Fitting a helical minibinder to a bacterial pathogenicity locus protein

This site on the bacterial Pathogenicity locus protein asks a binder to satisfy several kinds of chemistry at once. A glycine-rich loop offers backbone groups for hydrogen bonding, acidic and basic side chains lie close together, and tryptophans present broad rings that also carry a polar NH. Covering any of these groups displaces water, so the binder has to offer something suitable in return.

The target sequence is: MNTSMQELQTIPGVGKSIARDLLDLGIRHVRDLTGRDPERLYHKLSVLRGMHIDRCVLYTFRCSVYYASRKKHDPALLKWWNWKDDKIGKTGRPSAGATTVQQRQESRPDPMGSPSWKGKS

The starting design, an 88-residue helical minibinder, is: SEEERLERFARRLRRAFRRIFRRFGAGPEIRDAVLRFADIFVQQPDDEFGDRYFEHFDEEHSDEFARRLARSLRRAFRRRLREFRRRR

Computed backbone of the complex, before any changes:
């Protein structure tokens, strides 16, 4: 518990509360965020807590998945407010700077399309 | 140590926020949101994080009650941040 809590708090913008959220969602290591759908995580958290969860947690989850999925990071993309809906548009990623995000968009590293939101039957 | 300074900042910030929640009668969703964000402030205690959070808060809550609450929370945050910076 303390080890996972410590590790998860290394994620930018993740403090004790959000680290506990991630643990309760079954995420014990930073690498467990790779490939996860931040919207699904946010929805599951709201259900788990039985209350509306502030949307800055969703933005932090988006940032956290980006953080876990890359070895090198654009410093601007480590700021949770750059992951608001108006900042990510249709691409699902912020347009902060023309360099890192756009390069990644063009390289299309993985066929993401986060399958977990594809309307599972 | 720096960890002790951050922990003291976090404790004082949360205490100030809880007092404000009590004064205003803030509901559980608002209390939860603000206290979650207080943990993030401790990680990076600077003006930009505060400004961005209260900008977000204003976007999510536009009524008169929320505006008064946010003003008190922002003032408390800025006071604690100034105290934290001076001791550096």
């Amino acid at each position: 518990m303390n080890t996972s809590m410590q590790e998860l708090q290394t994620i930018p913008g993740v403090g004790k509360s959000i680290a506990r959220d991630l643990l309760d969602l079954g995420i014990r290591h930073v690498r467990d965020l790779t490939g996860r759908d931040p919207e699904r995580l946010y929805h599951k958290l709201s259900v788990l807590r039985g209350m509306h969860i502030d949307r800055c947690v969703l933005y932090t989850f988006r940032c956290s998945v980006y953080y876990a999925s890359r070895k090198k990071h654009d410093p601007a993309l480590l700021k949770w407010w750059n992951w608001k809906d108006d900042k990510i548009g249709k691409t699902g990623r912020p347009s902060a700077g023309a360099t890192t995000v756009q390069q990644r968009q063009e390289s299309r590293p993985d066929p993401m399309g986060s399958p977990s939101w594809k309307g599972k039957s | 140590s720096e960890e002790e300074r951050l922990e003291r900042f976090a404790r004082r910030l949360r205490r100030a926020f809880r007092r404000i929640f009590r004064r205003f009668g803030a509901g559980p969703e608002i209390r939860d949101a603000v206290l979650r964000f207080a943990d993030i402030f401790v990680q990076q205690p600077d003006d930009e994080f505060g400004d961005r959070y209260f900008e977000h808060f204003d976007e999510e809550h536009s009524d008169e009650f929320a505006r008064r609450l946010a003003r008190s929370l922002r003032r408390a945050f800025r006071r604690r941040l100034r105290e934290f910076r001076r001791r550096r």

All structures and binding effects here are computed estimates, and none has been tested in an experiment. Each step applies edits chosen by a script to the best design so far, and the edited residues are always the binder's.

Step 1. The edits are R36D+E60D. R36, on helix 2, forms a salt bridge with target D21 while lying near target R49, and E60 grazes target R55. In the model, this variant behaves as a severely compromised binder. It has no reliable docking position. A plausible cause is that D36 puts an acid where an acidic partner awaits, though E60D may contribute.

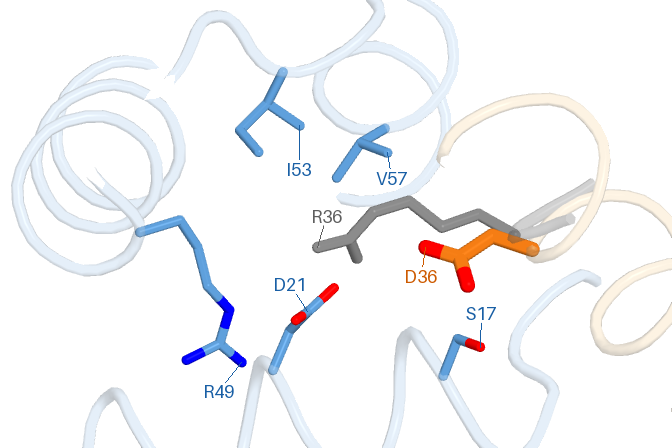
R36D overlaid on the earlier pose near target S17, D21 and R49, with the old side chain gray, the new one orange and target residues blue. In every panel, a dashed line is a polar contact in that particular model; the discussion ignores those that don't recur across predictions.

Step 2. E29F+D39E changes two acids on helix 2. E29 rests against target M51 and H52 and hydrogen bonds to the H52 backbone, while D39 lies on target G15 and bonds to both the backbone and side chain of S17. What the pair produces is much weaker predicted binding. F29 still packs but cannot make the hydrogen bond, and E39 keeps the S17 bonds but leaves G15. The binder shifts and loses contacts elsewhere, suggesting that the larger side chains fit poorly.

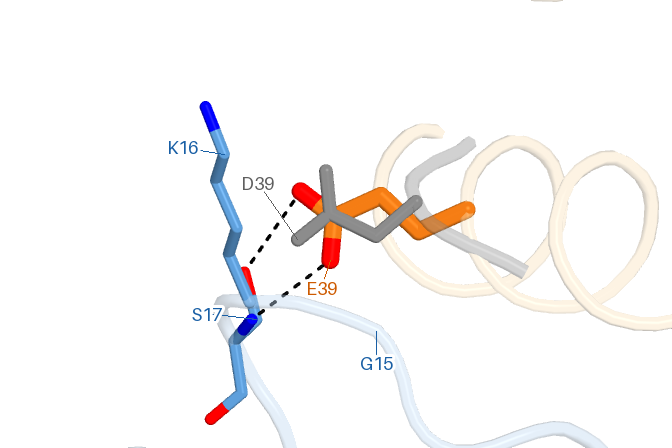
D39E beside target G15, K16 and S17.

Step 3. In F49E+F65E, the helix 3 residue F49 starts against target W80 and W81, while F65 on helix 4 has no lasting target contact. Swapping in both glutamates is expected to make a stronger binder, and this becomes the best design so far. E49 still lies against W81 and now hydrogen bonds to W80. Glutamate may suit tryptophans by offering both a short carbon chain and a hydrogen bond acceptor. E65 remains out of contact, but the credit cannot be divided between the edits.

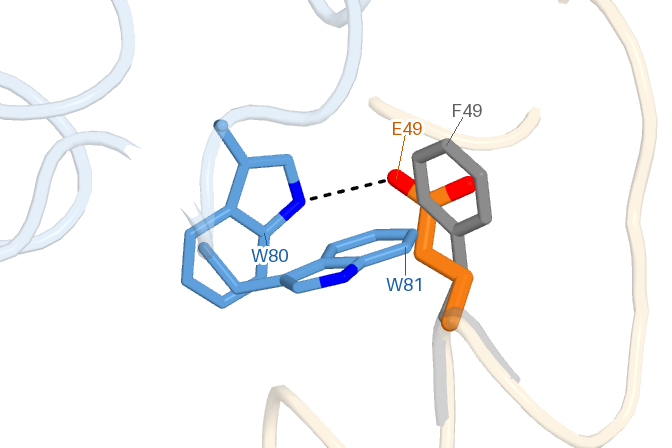
F49E with target W80 and W81, the old binder overlaid on the new pose.

Step 4. D63E+E65L alters a loop residue and its helix 4 neighbor, neither in steady contact with the target. The variant is predicted to be a far worse binder than the best design so far. The new residues also stay clear, yet the binder moves and D39 stops packing on target S17. Direct contacts do not explain a loss this large.

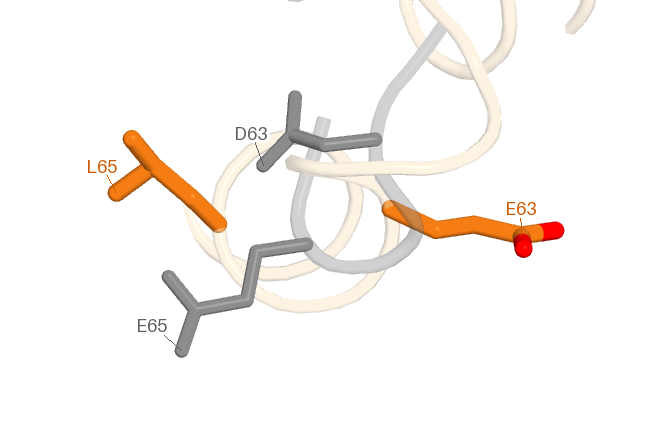
D63E and E65L, the old binder overlaid on the new pose, with no target residue near enough to draw.

Step 5. The edits are E7S+E29R+E49K. E7 on helix 1 is off the interface, E29 sits on target M51 and H52, and E49 engages target W80 and W81. Next to the best design so far, the variant is predicted to bind far worse. R29 retains only M51 and K49 only W81, although binder E48 gains a salt bridge with target K79. Lysine cannot accept a hydrogen bond as glutamate does, which may be part of the cost.

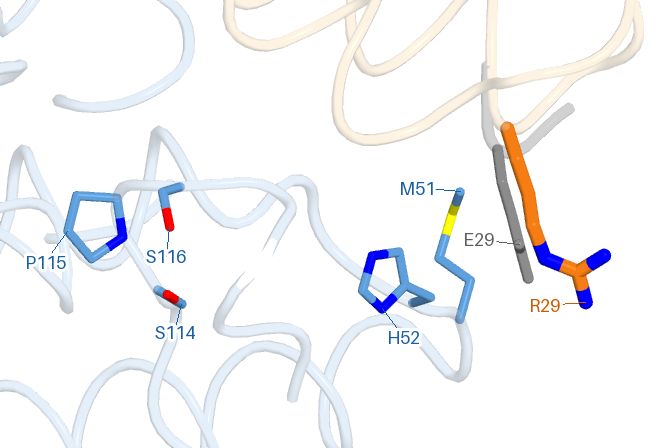
E29R near target M51, H52 and P115.

Step 6. E29T+R52I+L69A shortens three side chains. E29 touches target M51 and H52, R52 on helix 3 lies across target W80 and W81 near the like-charged K87, and L69 makes no steady contact. The variant behaves as a much poorer binder in the model. T29 reaches only H52 and I52 only W81. Short, branched residues probably cover these surfaces less well than long, flexible ones.

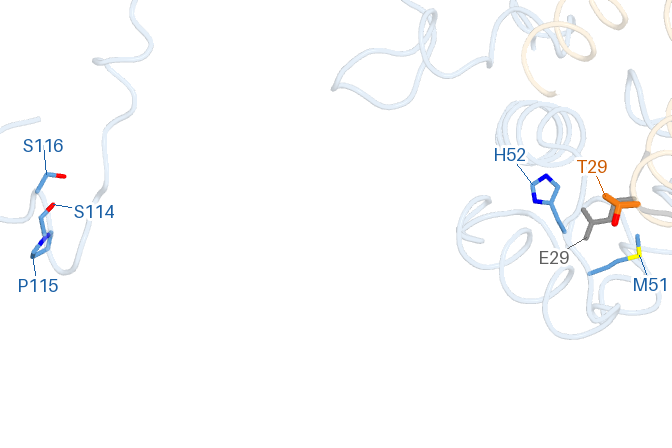
E29T near target M51, H52 and P115.

Step 7. E29Y+D39A replaces the glutamate resting on target M51 and H52 and the aspartate bonded to target S17. What this produces is weaker computed binding. Y29 hydrogen bonds to H52 and reaches target P115 but gives up M51, while A39 only brushes G15 and S17. The new contacts apparently fail to repay those lost, including a bond that alanine's methyl group cannot make.

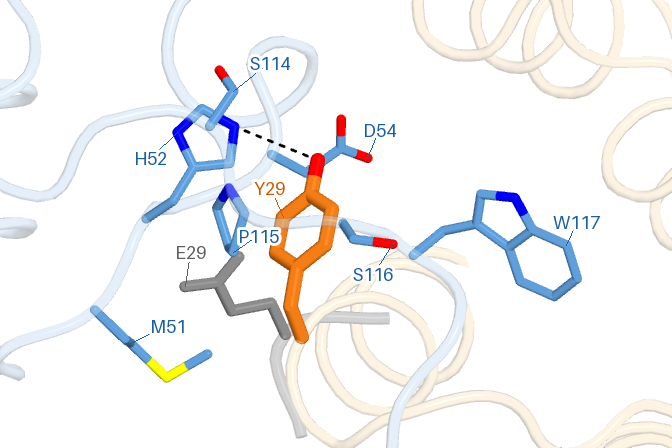
Y29 replacing E29 among target M51, H52, P115 and W117.

Step 8. Q43L+E60R changes Q43, which hydrogen bonds to the backbone of target Q9, and E60, which skims target R55. Swapping these in is expected to leave an about equally good binder, so the edits are not kept. L43 loses the hydrogen bond. R60 packs on R55 despite their shared charge and forms a salt bridge with target D110. Gains and losses may cancel, or neither position may matter much.

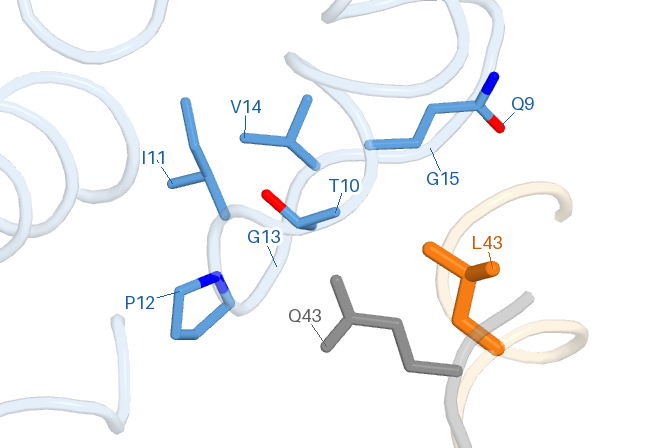
Q43L beside the target segment from Q9 to G15.

Step 9. E7Y+Y53K pairs an edit away from the interface with one on helix 3, where Y53 hydrogen bonds to target D54. The variant is modeled as a far worse binder than the best design so far. No dependable complex emerges. Lysine might in principle pair with D54, so the result hints that the ring at 53 matters, although E7Y could share the blame.

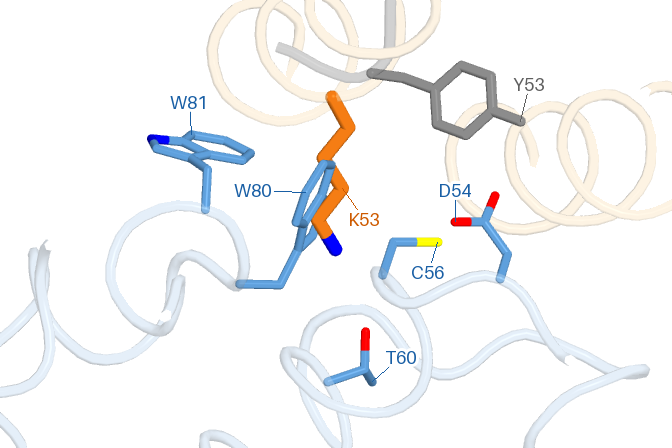
Y53K overlaid on the earlier pose near target D54, C56 and W80.

Step 10. E7D+D63L changes two acids that have no persistent target contact. Next to the best design so far, the variant is predicted to bind worse. D7 stays clear and L63 just grazes target W117, which offers little explanation. Aspartate is generally less comfortable in a helix than glutamate, so an effect on the binder's own fold is possible.

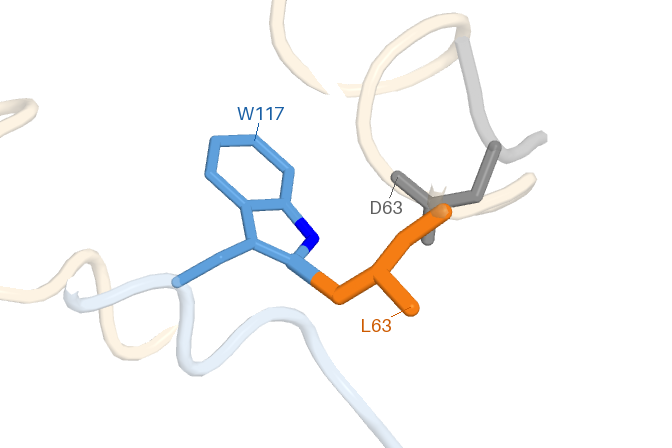
D63L near target W117, the old binder overlaid on the new pose.

Step 11. The edits are V42L+E49I+H56K. V42 is out of contact, E49 bonds to target W80 and lies on W81, and H56 bonds to target D54 while nestling against D54, R55 and C56. In the model, the variant behaves as a greatly weakened binder. I49 touches both tryptophans without a hydrogen bond, and K56 forms a salt bridge with D54 but loses histidine's packing. An added charge pair seems insufficient to replace that close fit.

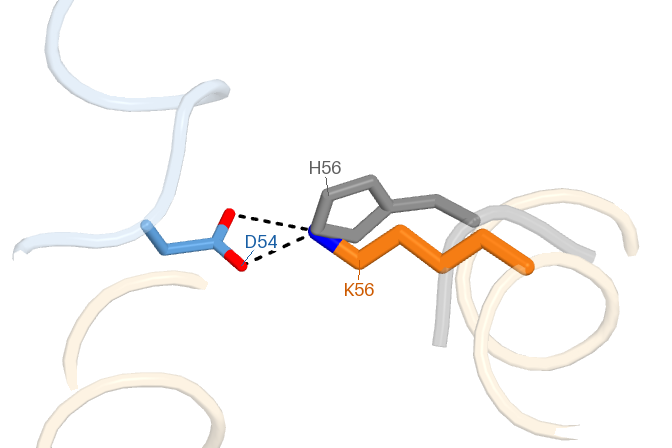
H56K with target D54, the old binder overlaid on the new pose.

Step 12. R36K+Y53K puts lysine in place of R36, which lies on target S17 and pairs with D21, and Y53, which bonds to target D54. What this produces is far weaker predicted binding. The model again finds no convincing placement. Since Y53K also appeared in step 9, it is the common suspect, and whether lysine can stand in for R36 remains open.

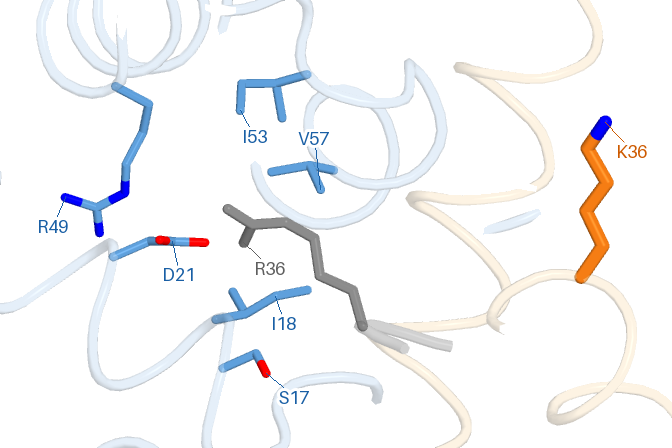
R36K overlaid on the earlier pose near target S17, D21 and R49.

Step 13. R36I+D39I+E65Y changes the residues that engage target D21 and S17, along with the noncontacting E65. Swapping in all three is expected to leave a much weaker binder. Its position on the target becomes uncertain. Isoleucine can supply neither the salt bridge nor the hydrogen bond, so this polar patch is probably left without partners.

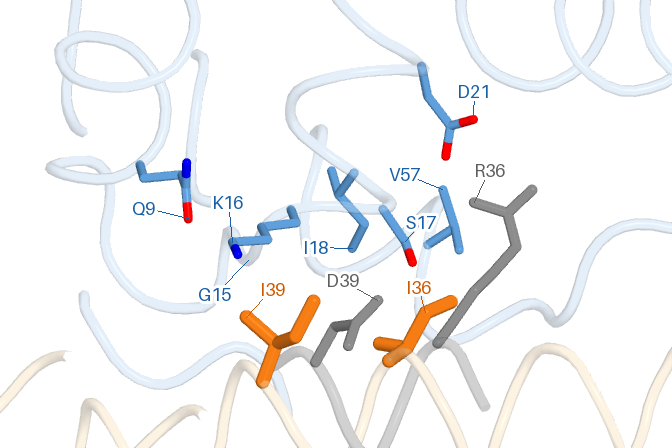
R36I and D39I overlaid on the earlier pose near target G15, S17 and D21.

Step 14. In I40S+Y53F+H61Y, I40 starts against target G13 and I18, Y53 bonds to target D54, and the loop residue H61 has no steady contact. The variant is predicted to be a better binder than the best design so far, and takes its place. S40 hydrogen bonds to the G13 backbone, F53 packs on target C56, and Y61 lies against target P115 and W117. A small hydroxyl suits exposed backbone and rings suit nonpolar surfaces, so any of the three could contribute. The hydroxyl of Y53 appears dispensable in this combination.

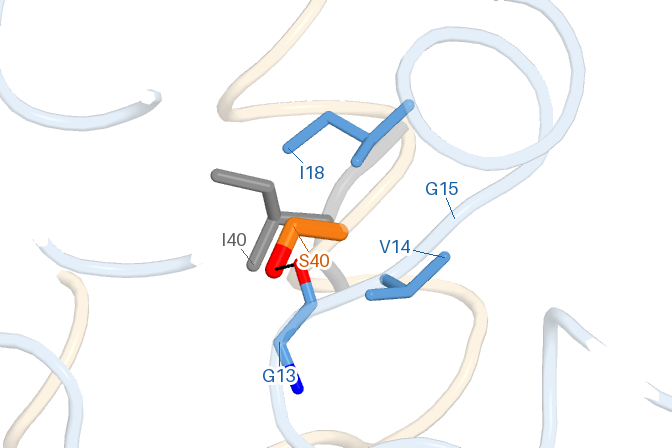
I40S beside target G13, V14, G15 and I18.

Step 15. E49D+E59Q makes two chemically modest changes on helix 3, where E49 engages target W80 and W81 and E59 pairs with target K84. Next to the best design so far, the variant is computed to bind far worse. D49 leaves the tryptophans for a salt bridge with target K79, and Q59 only skims K84. The binder shifts, with helix 2 losing its hold on target M51 and H52. Shortening one acid and neutralizing another may remove anchors that set the whole orientation.

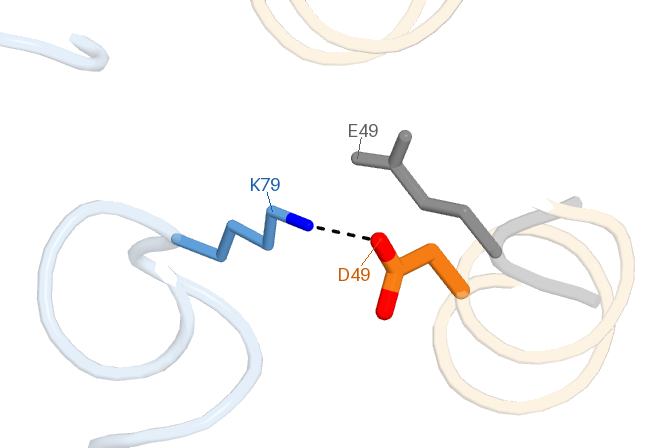
E49D with target K79, the old binder overlaid on the new pose.

Step 16. Q43M+E65R changes Q43, now resting on target Q9 and G15, and the noncontacting E65. The variant behaves in the model as roughly equivalent to the best design so far, which stays in place. Neither new residue holds a target contact, and packing gained elsewhere accompanies packing lost. With step 8, this suggests that position 43 is forgiving.

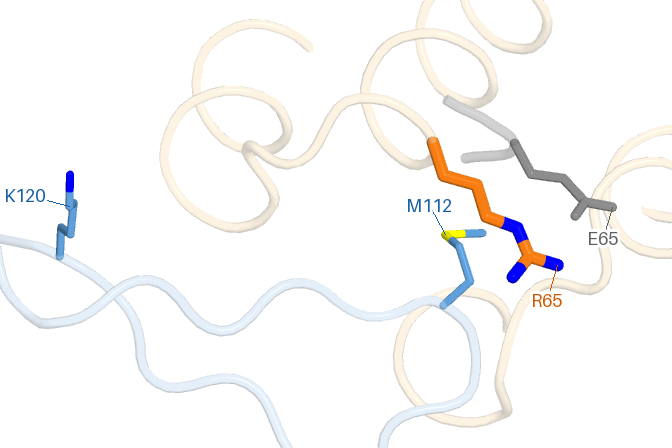
E65R with target M112 and K120.

Step 17. The edits are Q44E+E49G+R52M. Q44, in a loop, hydrogen bonds to the backbone of target Q9 and I11, E49 engages target W80 and W81, and R52 lies on W81. What they produce is weaker predicted binding. M52 preserves the W81 contact, but E44 loses its bonds and G49 hardly reaches the tryptophans. Extra packing by binder R36 and F37 apparently does not compensate.

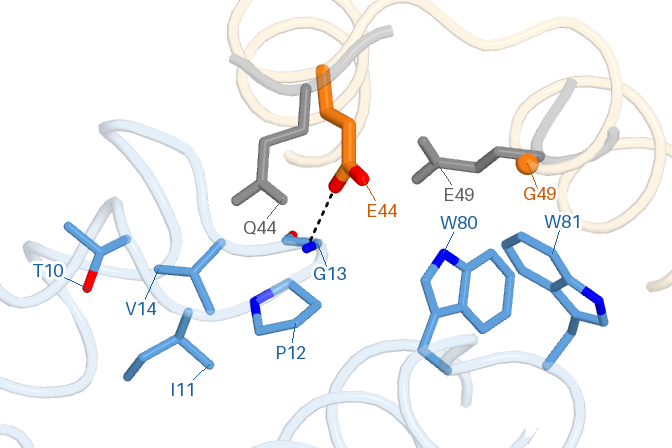
Q44E and E49G with target I11, P12, G13, W80 and W81.

Step 18. Q44E+D46E+D63S changes three loop residues. Q44 bonds to the backbone of target Q9 and I11, D46 pairs with target K79, and D63 brushes target W117 and K120. Swapping them in is expected to leave binding about the same, and they are not carried forward. All three lose contact and the binder shifts, even dropping the bond from E49 to target W80. The contacts do not readily explain this tolerance, but Q44E now looks a less likely cause of the loss in step 17.

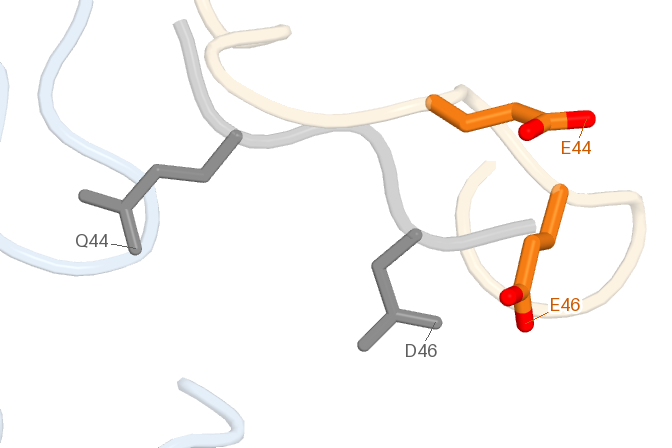
Q44E and D46E, the old binder overlaid on the new pose, with no target residue near enough to draw.

The overall best design comes from step 14 and carries I40S+F49E+Y53F+H61Y+F65E. It has a confidently modeled interface and is predicted to bind far better than the start.

Its sequence is: SEEERLERFARRLRRAFRRIFRRFGAGPEIRDAVLRFADSFVQQPDDEEGDRFFEHFDEEYSDEEARRLARSLRRAFRRRLREFRRRR

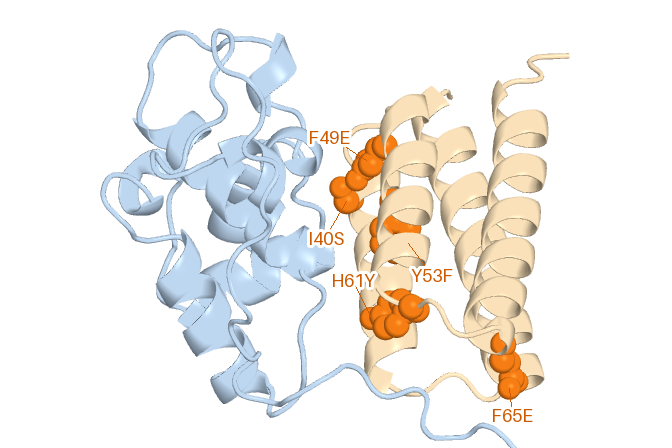
The final complex, with the target pale blue, the binder pale orange and side chains that differ from the start as orange spheres.

What the predictions favor is an interface carried by helices 2 and 3, though every edit came with others, so each preference is an inference. On helix 2, they favor glutamate at 29 against target M51 and H52, arginine at 36 for target D21, aspartate at 39 for target S17, and a small hydrogen bonding residue at 40 for the target G13 backbone.

On helix 3, they favor glutamate at 49 and a long side chain at 52 against the target's W80 and W81 patch, phenylalanine at 53 on target C56, histidine at 56 on target D54, and an acid at 59 for target K84. Tyrosine at 61 extends the interface to target P115 and W117, while binder positions 43, 44 and 46 appear more flexible in what they accept.

The models argue against lysine at 53, nonpolar replacements at 36 and 39, and shortening or reversing the acid at 49. They also give reason to distrust a new salt bridge bought at the cost of close packing, and to be careful with residues off the interface, where edits can still lower predicted binding.